Student: How does a small protein grip a largely greasy surface with charged residues at its edges? The target is the exonuclease domain of PolC-type DNA polymerase III from Halalkalibacterium halodurans.

Target sequence: FVVFDVETTGLSAVYNKIIELAAVKVKNGEIIDRFERFADPHEPLTNTIIELTGITDDMLKGQPEVEQVLNEFHAFIGDAVLVAHNASFDMGFLNTGFQKMGLGEAKNPVIDTLELGRFLYPTLKNHRLNTLCKKFDIELVSHHRAIYDAEATGHLL

The starting 72-residue minibinder: QRSLDVRVFVKKDDGDRDYVIRATRYSDNTIIFVARRDDGSSQEFVLDEDGPITIARVLNAFSSIIEHLRRQ

Co-folded model of the target and the binder:
């Protein structure tokens, strides 16, 4: 399966753009590949987005176009099971981009880790559940964004 | 949430297959997966653990089931 996360210029898949796409491919409980790309939106970020993401305009200048990043990600995911926190948000941005590029919507199976968390922990309060599921996804993806080591791989599994 | 559904499309030379995999918790340590196909047939899979079932275990189970459906 592929666990992924997108950072965007806003909440609308129609009006806003992807600025970072990060993912890990997991097979048999092991991380076997990773993907990480910034995308240049060709517009300034709001202070709110800079504060939320830690991504600055200078980090995005000269990075590939969103279409190039999405084309590479389309090949990276193949037919894998896609996994994300609040997956409809991230899938909305992917599919809007894929449709604009003529690739059609992704037909991959999709698992939302928040929905999976509610299934496994039905009595847990929403605040605690959201924190737990975000931690799972962020630690898995961010672990490959930072310097990778053997001890960290063991903790993700 | 009492169940979790995952939709799977399988492309085959003799026709496409459409599945819905429904995970249902039957006890603290047991999850039953039923893969129902578009022809009305179904297959059952069991995740049974000695300890708490984790997010990672369920993700691995879905991935293994989907791989199995694709190989048929």
């Amino acid at each position: 399966f592929v666990v992924f996360d997108v950072e965007t210029t806003g909440l609308s898949a129609v009006y806003n753009k992807i600025i970072e796409l990060a993912a890990v491919k997991v097979k048999n409980g092991e991380i076997i590949d990773r993907f990480e790309r910034f995308a240049d939106p060709h517009e300034p970020l709001t202070n709110t987005i800079i504060e939320l993401t830690g991504i600055t305009d200078d980090m995005l200048k000269g990075q590939p176009e969103v279409e190039q990043v999405l084309n590479e990600f389309h090949a990276f995911i193949g037919d894998a099971v896609l996994v994300a926190h609040n997956a409809s948000f991230d899938m909305g941005f992917l599919n809007t981009g894929f449709q604009k590029m003529g690739l059609g919507e992704a037909k991959n199976p999709v698992i939302d880790t928040l929905e999976l968390g509610r299934f496994l922990y039905p009595t847990l309060k929403n605040h605690r559940l959201n924190t737990l599921c975000k931690k799972f996804d962020i630690e898995l993806v961010s672990h490959h964004r930072a310097i990778y080591d053997a001890e960290a791989t063991g903790h993700l599994l | 949430q009492r169940s979790l559904d995952v939709r799977v499309f399988v492309k085959k030379d003799d026709g496409d297959r459409d599945y819905v995999i429904r995970a249902t918790r039957y006890s603290d340590n047991t999850i039953i997966f039923v893969a129902r196909r578009d022809d009305g047939s179904s297959q059952e899979f069991v995740l049974d653990e000695d300890g708490p079932i984790t997010i990672a275990r369920v993700l691995n189970a879905f991935s293994s089931i989907i791989e199995h459906l694709r190989r048929q």

Tutor: It has to cover nonpolar side chains while leaving polar groups a partner or access to water. Nothing here is measured in a lab: the structures are computed, and each outcome is a prediction.

Student: The first trial is Ser63Glu, in the binder's helix, where serine grazes target Phe1. A colleague expects weaker binding. Is that so?

Tutor: No, predicted binding is comparable, so the starting design remains the parent, the design we build on. Glu63 hydrogen-bonds to the Phe1 backbone, perhaps only repaying the cost of shedding water.

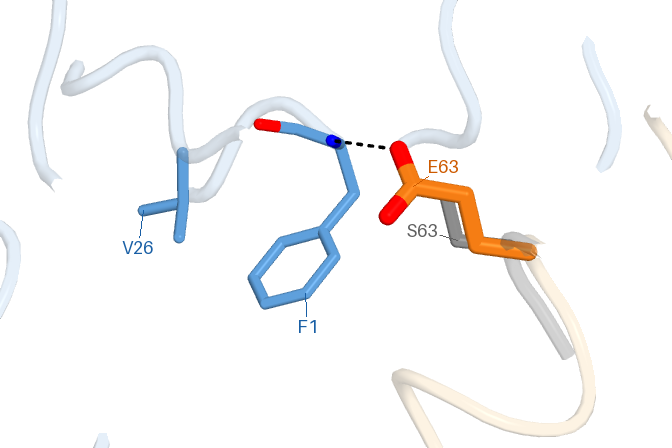
Ser63Glu, with the old side chain in gray, the new in orange, and target Phe1 and Val26 in blue. These views use one predicted model apiece and draw its polar contacts as dashes; a bond that most other predictions lack is treated as absent in the text.

Student: Binder Arg70, in the helix, forms a salt bridge with target Asp79 and hydrogen-bonds to its backbone. Is Arg70Asn tighter or looser than the parent?

Tutor: Looser, by prediction, so arginine stays. Asn70 makes no lasting contact, probably because it is too short, and it has no charge to pair with the aspartate.

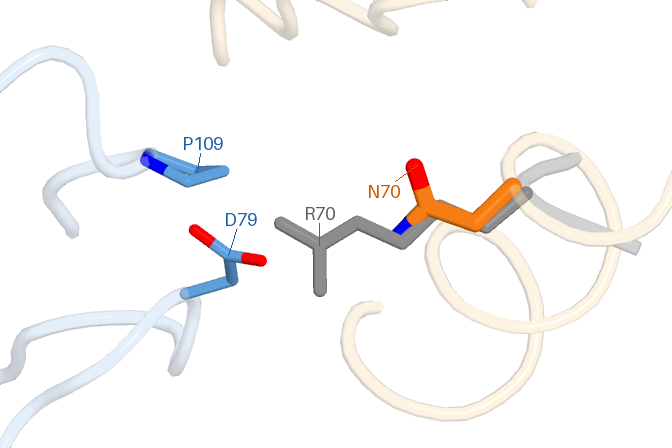
Arg70Asn beside target Asp79 and Pro109.

Student: Arg7, on the binder's first strand, only brushes target Pro109. Does Arg7Lys impair binding?

Tutor: No, predicted binding is preserved, and the parent stands. Lysine keeps both the charge and the marginal contact.

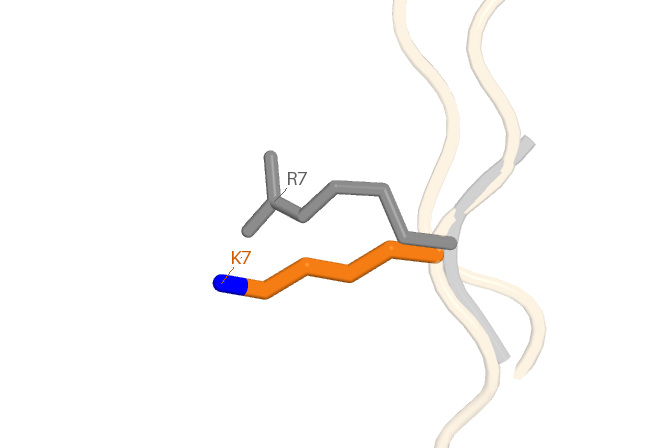
Arg7Lys, with no target residue near enough to draw.

Student: The binder's helical Leu59 sits against target Phe1, Val83, Ile111, Leu116 and Phe136. Is binding better with Leu59Ile?

Tutor: Yes, it is predicted to be better, and this becomes the parent. Ile59 touches the same residues, so the contacts don't explain the gain. Its shape may simply suit this hydrophobic patch.

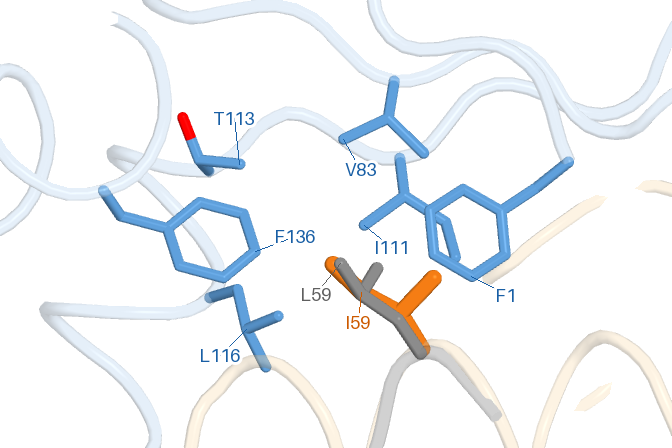
Leu59Ile among target Phe1, Val83, Ile111, Leu116 and Phe136.

Student: Binder Leu4, on the first strand, rests on target Leu116 and Phe119. Is Leu4Met a help, a hindrance or neither?

Tutor: A slight help in the prediction, and it is carried forward. Met4 keeps both contacts and reaches target Glu115, plausibly because it is longer and more flexible.

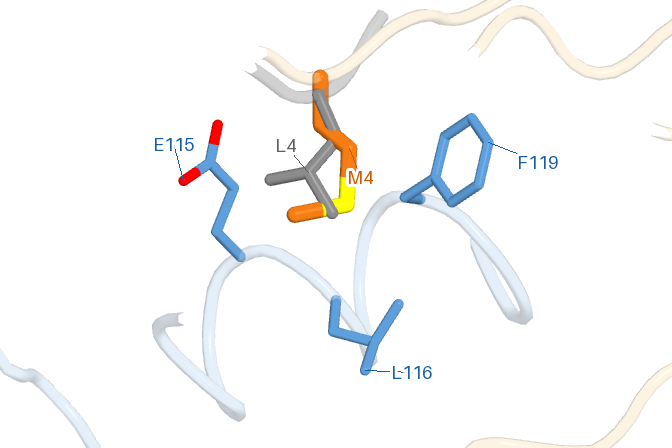
Leu4Met with target Glu115, Leu116 and Phe119.

Student: Binder Thr24, on the second strand, skims target Phe119, while Ile55 in the helix meets target Leu116, Leu120, Tyr121, Leu132 and Phe136. My colleague thinks Thr24Arg/Ile55Met binds more poorly. Does it?

Tutor: No, modelled binding is comparable, and neither is kept. Arg24 stays peripheral, and Met55 trades Tyr121 and Leu132 for target Thr113, possibly an even exchange.

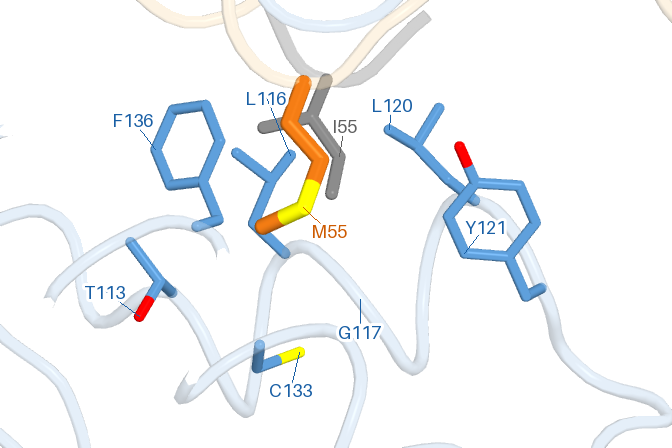
Ile55Met near target Thr113, Leu116, Leu120 and Phe136.

Student: Ile31, on the binder's third strand, leans on target Phe119. Is Ile31Val tighter or looser?

Tutor: Neither; predicted affinity matches the parent, which stays. Valine still reaches the ring, suggesting that the extra carbon is dispensable.

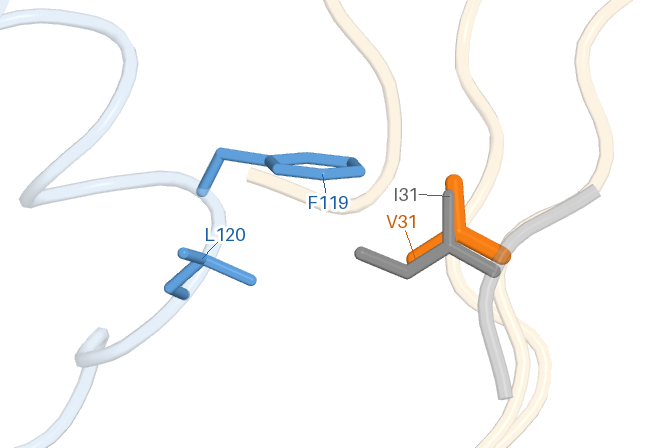
Ile31Val beside target Phe119 and Leu120.

Student: Is binding impaired by Thr24Ile/Ile59Phe? Binder Thr24 grazes target Phe119, and Ile59 now contacts target Phe1, Val83, Ile111, Leu116 and Leu157.

Tutor: No, it is predicted to hold, and the parent is unchanged. Ile24 remains marginal, while Phe59 keeps all those partners except Leu116. The patch seems to have room for a ring.

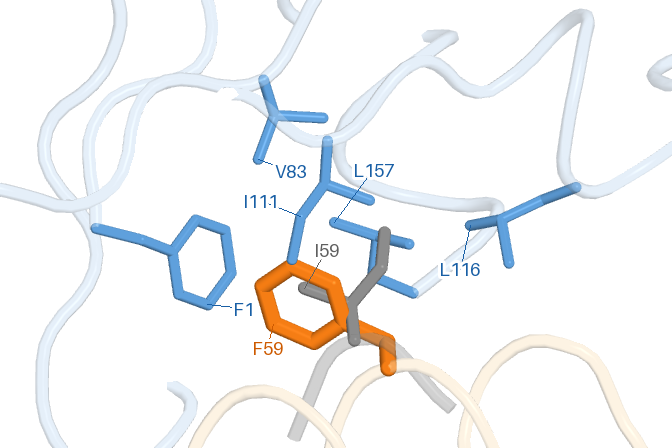
Ile59Phe among target Phe1, Val83, Ile111, Leu116 and Leu157.

Student: Binder Lys11, on the first strand, has no stable target contact. Does Lys11Pro bind better?

Tutor: No, about the same in the model, so it is dropped. Proline makes no contact either. It often disrupts strands, but appears tolerated here.

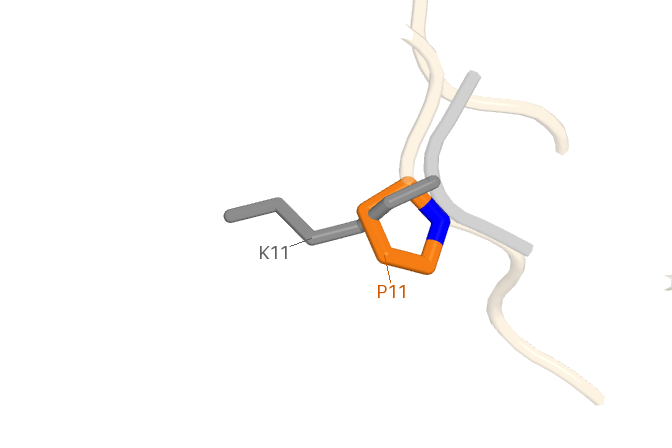
Lys11Pro, with no target residue close enough to show.

Student: What is your verdict on Val6Tyr/Ala56Leu? Val6, on the binder's first strand, lightly touches target Pro109, Val110 and Ile111, and its helical Ala56 meets target Leu157.

Tutor: A predicted hindrance, so the parent stays. Tyr6 lies against target Ile111, Glu115, Leu116 and Phe119 and hydrogen-bonds to the Asp112 backbone, while Leu56 meets target Phe136. The binder shifts, and its Met4 loses all three partners. Tyrosine may be crowding methionine out, though neither mutation is tested alone.

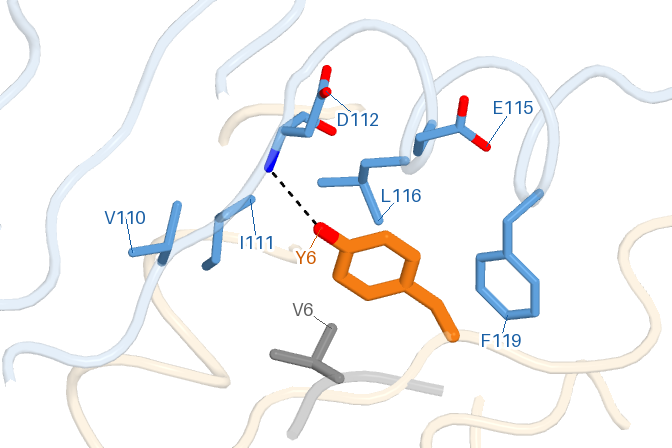
Val6Tyr, with the old binder overlaid on the new pose, near target Ile111, Asp112, Glu115, Leu116 and Phe119.

Student: Ile55Trp replaces the binder isoleucine that touches target Leu116, Leu120, Tyr121, Leu132 and Phe136. Is my colleague right to expect weaker binding?

Tutor: No, computed binding is comparable, and isoleucine stays. Trp55 loses Phe136 but adds target Thr113, Gly117 and Leu156, hydrogen-bonding to the Leu156 backbone. Broader contact evidently need not mean a better fit.

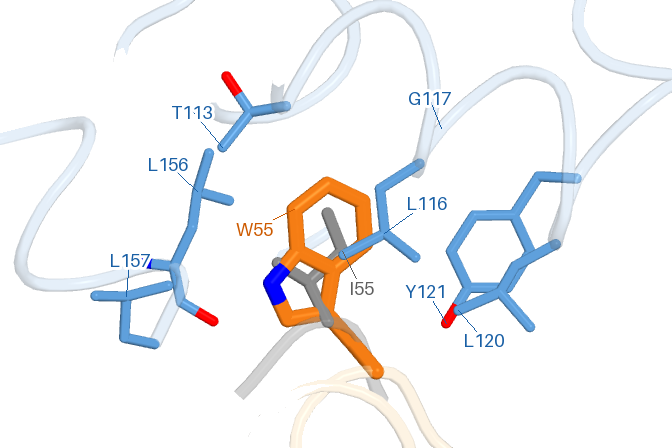
Ile55Trp with target Thr113, Leu116, Leu120, Tyr121 and Leu156.

Student: In the binder's helix, Val58 covers target Leu116 and Leu120, next to Ile59 on its hydrophobic patch. Is Val58Ile/Ile59Val tighter or looser?

Tutor: Looser, the prediction says, so both are discarded. Ile58 adds target Phe119, but Val59 keeps only target Phe1 and Ile111, losing Val83, Leu116 and Leu157. Valine probably underfills the patch, although the two effects aren't separated.

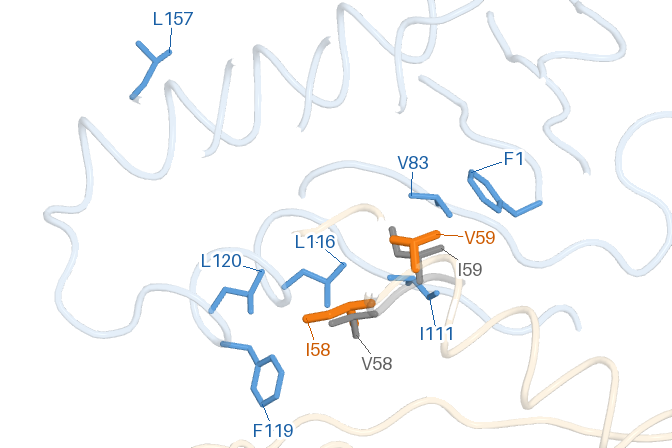
Val58Ile/Ile59Val with target Phe1, Val83, Ile111, Leu116, Phe119 and Leu120.

Student: Does Met4Phe/Ala56Leu/Ser63Glu impair binding? Binder Met4 touches target Glu115, Leu116 and Phe119, Ala56 meets target Leu157, and Ser63 skims target Phe1 and Val81.

Tutor: No, predicted binding is slightly enhanced, and all three enter the parent. Phe4 adds target Ile111, Leu56 meets target Phe1 and Phe136, and Glu63 rests on Phe1 and hydrogen-bonds to its backbone. Greater nonpolar coverage may be the reason, but no single mutation can take the credit.

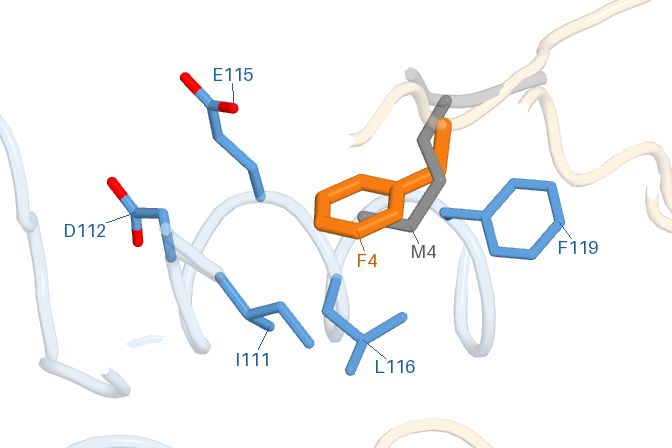
Met4Phe against target Ile111, Glu115, Leu116 and Phe119.

Student: Binder Ile55 now touches target Tyr121 and Phe136, while Ser27 on the second strand and Arg57 in the helix lack lasting contacts. Does Ser27Thr/Ile55Met/Arg57Gln bind better?

Tutor: No, about the same by prediction, so the parent holds. Thr27 and Gln57 stay off the target. Met55 reaches target Thr113, Leu116, Leu120, Cys133 and Phe136, but ordering its flexible chain may offset that packing.

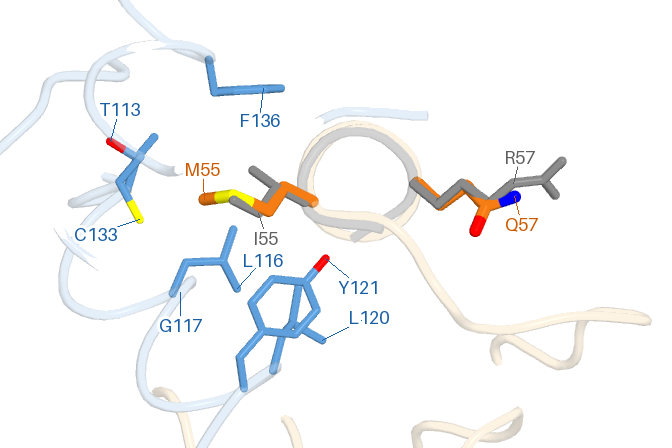
Ile55Met/Arg57Gln near target Thr113, Leu116, Leu120, Cys133 and Phe136.

Student: Is Thr24Arg/Ser27Thr/Ser42Thr a help, a hindrance or neither? Of these binder strand residues, only Thr24 even brushes the target, at Phe119.

Tutor: Neither, in the model, and none is kept. Arg24 still just grazes Phe119 and the threonines make no steady contact, so they probably have little to offer the interface.

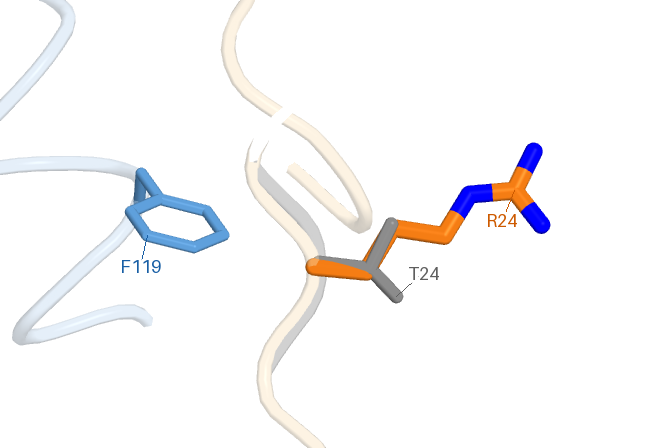
Thr24Arg beside target Phe119.

Student: What about Ile55Met alone, replacing the binder's contact with target Tyr121 and Phe136? My colleague suspects poorer binding.

Tutor: No, predicted binding is comparable, and the parent remains. Met55 keeps both and adds target Thr113, Leu116, Leu120 and Cys133. This position seems to accept several hydrophobic shapes about equally.

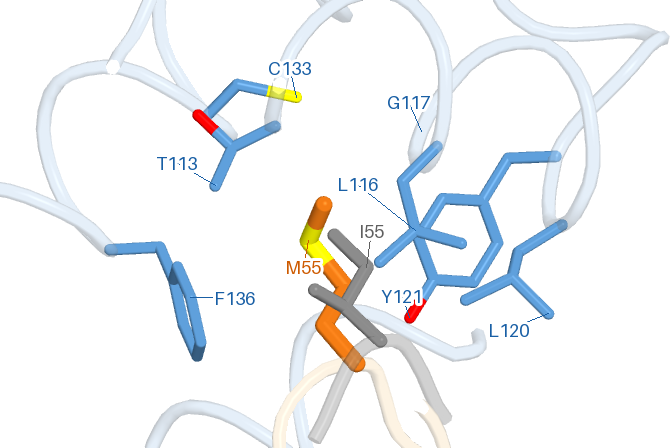
Ile55Met among target Thr113, Leu116, Leu120, Tyr121, Cys133 and Phe136.

Student: Is Arg2Pro/Ile55Met tighter or looser? Arg2, in the binder's opening loop, grazes target Phe119, and Ile55 rests on target Tyr121 and Phe136.

Tutor: Slightly tighter, as computed, and both are kept. Pro2 hardly touches Phe119, while Met55 contacts target Thr113, Leu116, Leu120 and Phe136. Since Ile55Met alone makes little difference, proline probably contributes, by itself or in combination, perhaps by stiffening the loop.

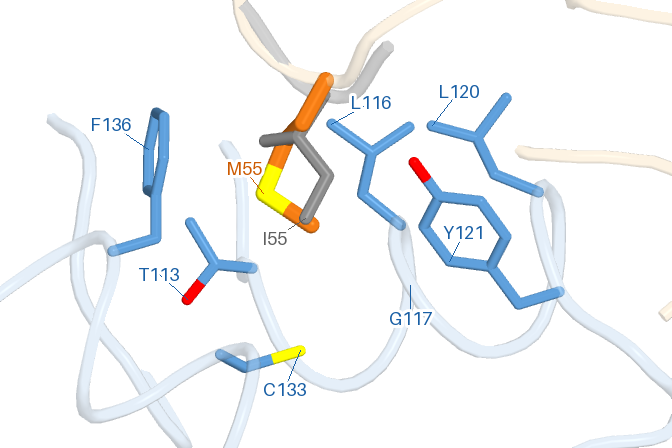
Ile55Met with target Thr113, Leu116, Leu120 and Phe136.

Student: Which design is best overall?

Tutor: The one carrying Arg2Pro/Leu4Phe/Ile55Met/Ala56Leu/Leu59Ile/Ser63Glu. It is predicted to bind far better than the start, with a confidently modelled interface.

Its sequence: QPSFDVRVFVKKDDGDRDYVIRATRYSDNTIIFVARRDDGSSQEFVLDEDGPITMLRVINAFESIIEHLRRQ

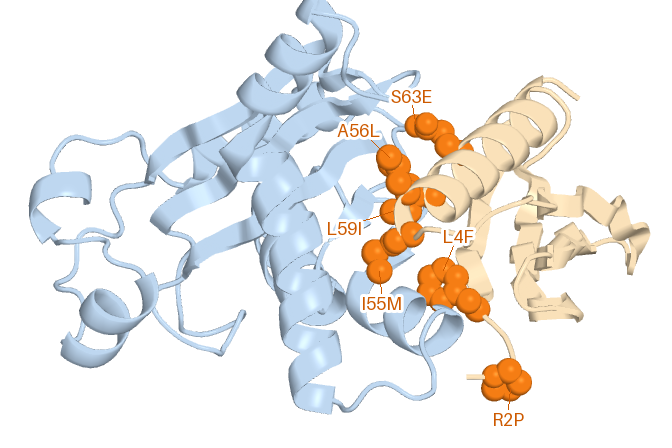
The final complex, with the target pale blue, the binder pale orange, and side chains that differ from the start as orange spheres.

Student: So what does this target want from a binder?

Tutor: The predictions favor well-fitted hydrophobic coverage. In the binder's helix, position 59 faces target Phe1, Val83, Ile111 and Leu116; isoleucine beats leucine there, and phenylalanine appears tolerated. Binder Met55, Leu56, Val58 and Phe62 extend that surface, with position 55 accepting several large nonpolar side chains.

On the binder's sheet, methionine or phenylalanine suits position 4, over target Glu115, Leu116 and Phe119, while binder Ala23, Arg25 and Ile31 also gather around Phe119. At the polar edge, the predictions favor a long, positive side chain at 70 to pair with target Asp79.

They argue against losing that salt bridge and, less certainly because those mutations come in pairs, against shrinking position 59 or putting a bulky ring at 6. Changes to strand positions that hardly reach the target bring little predicted benefit.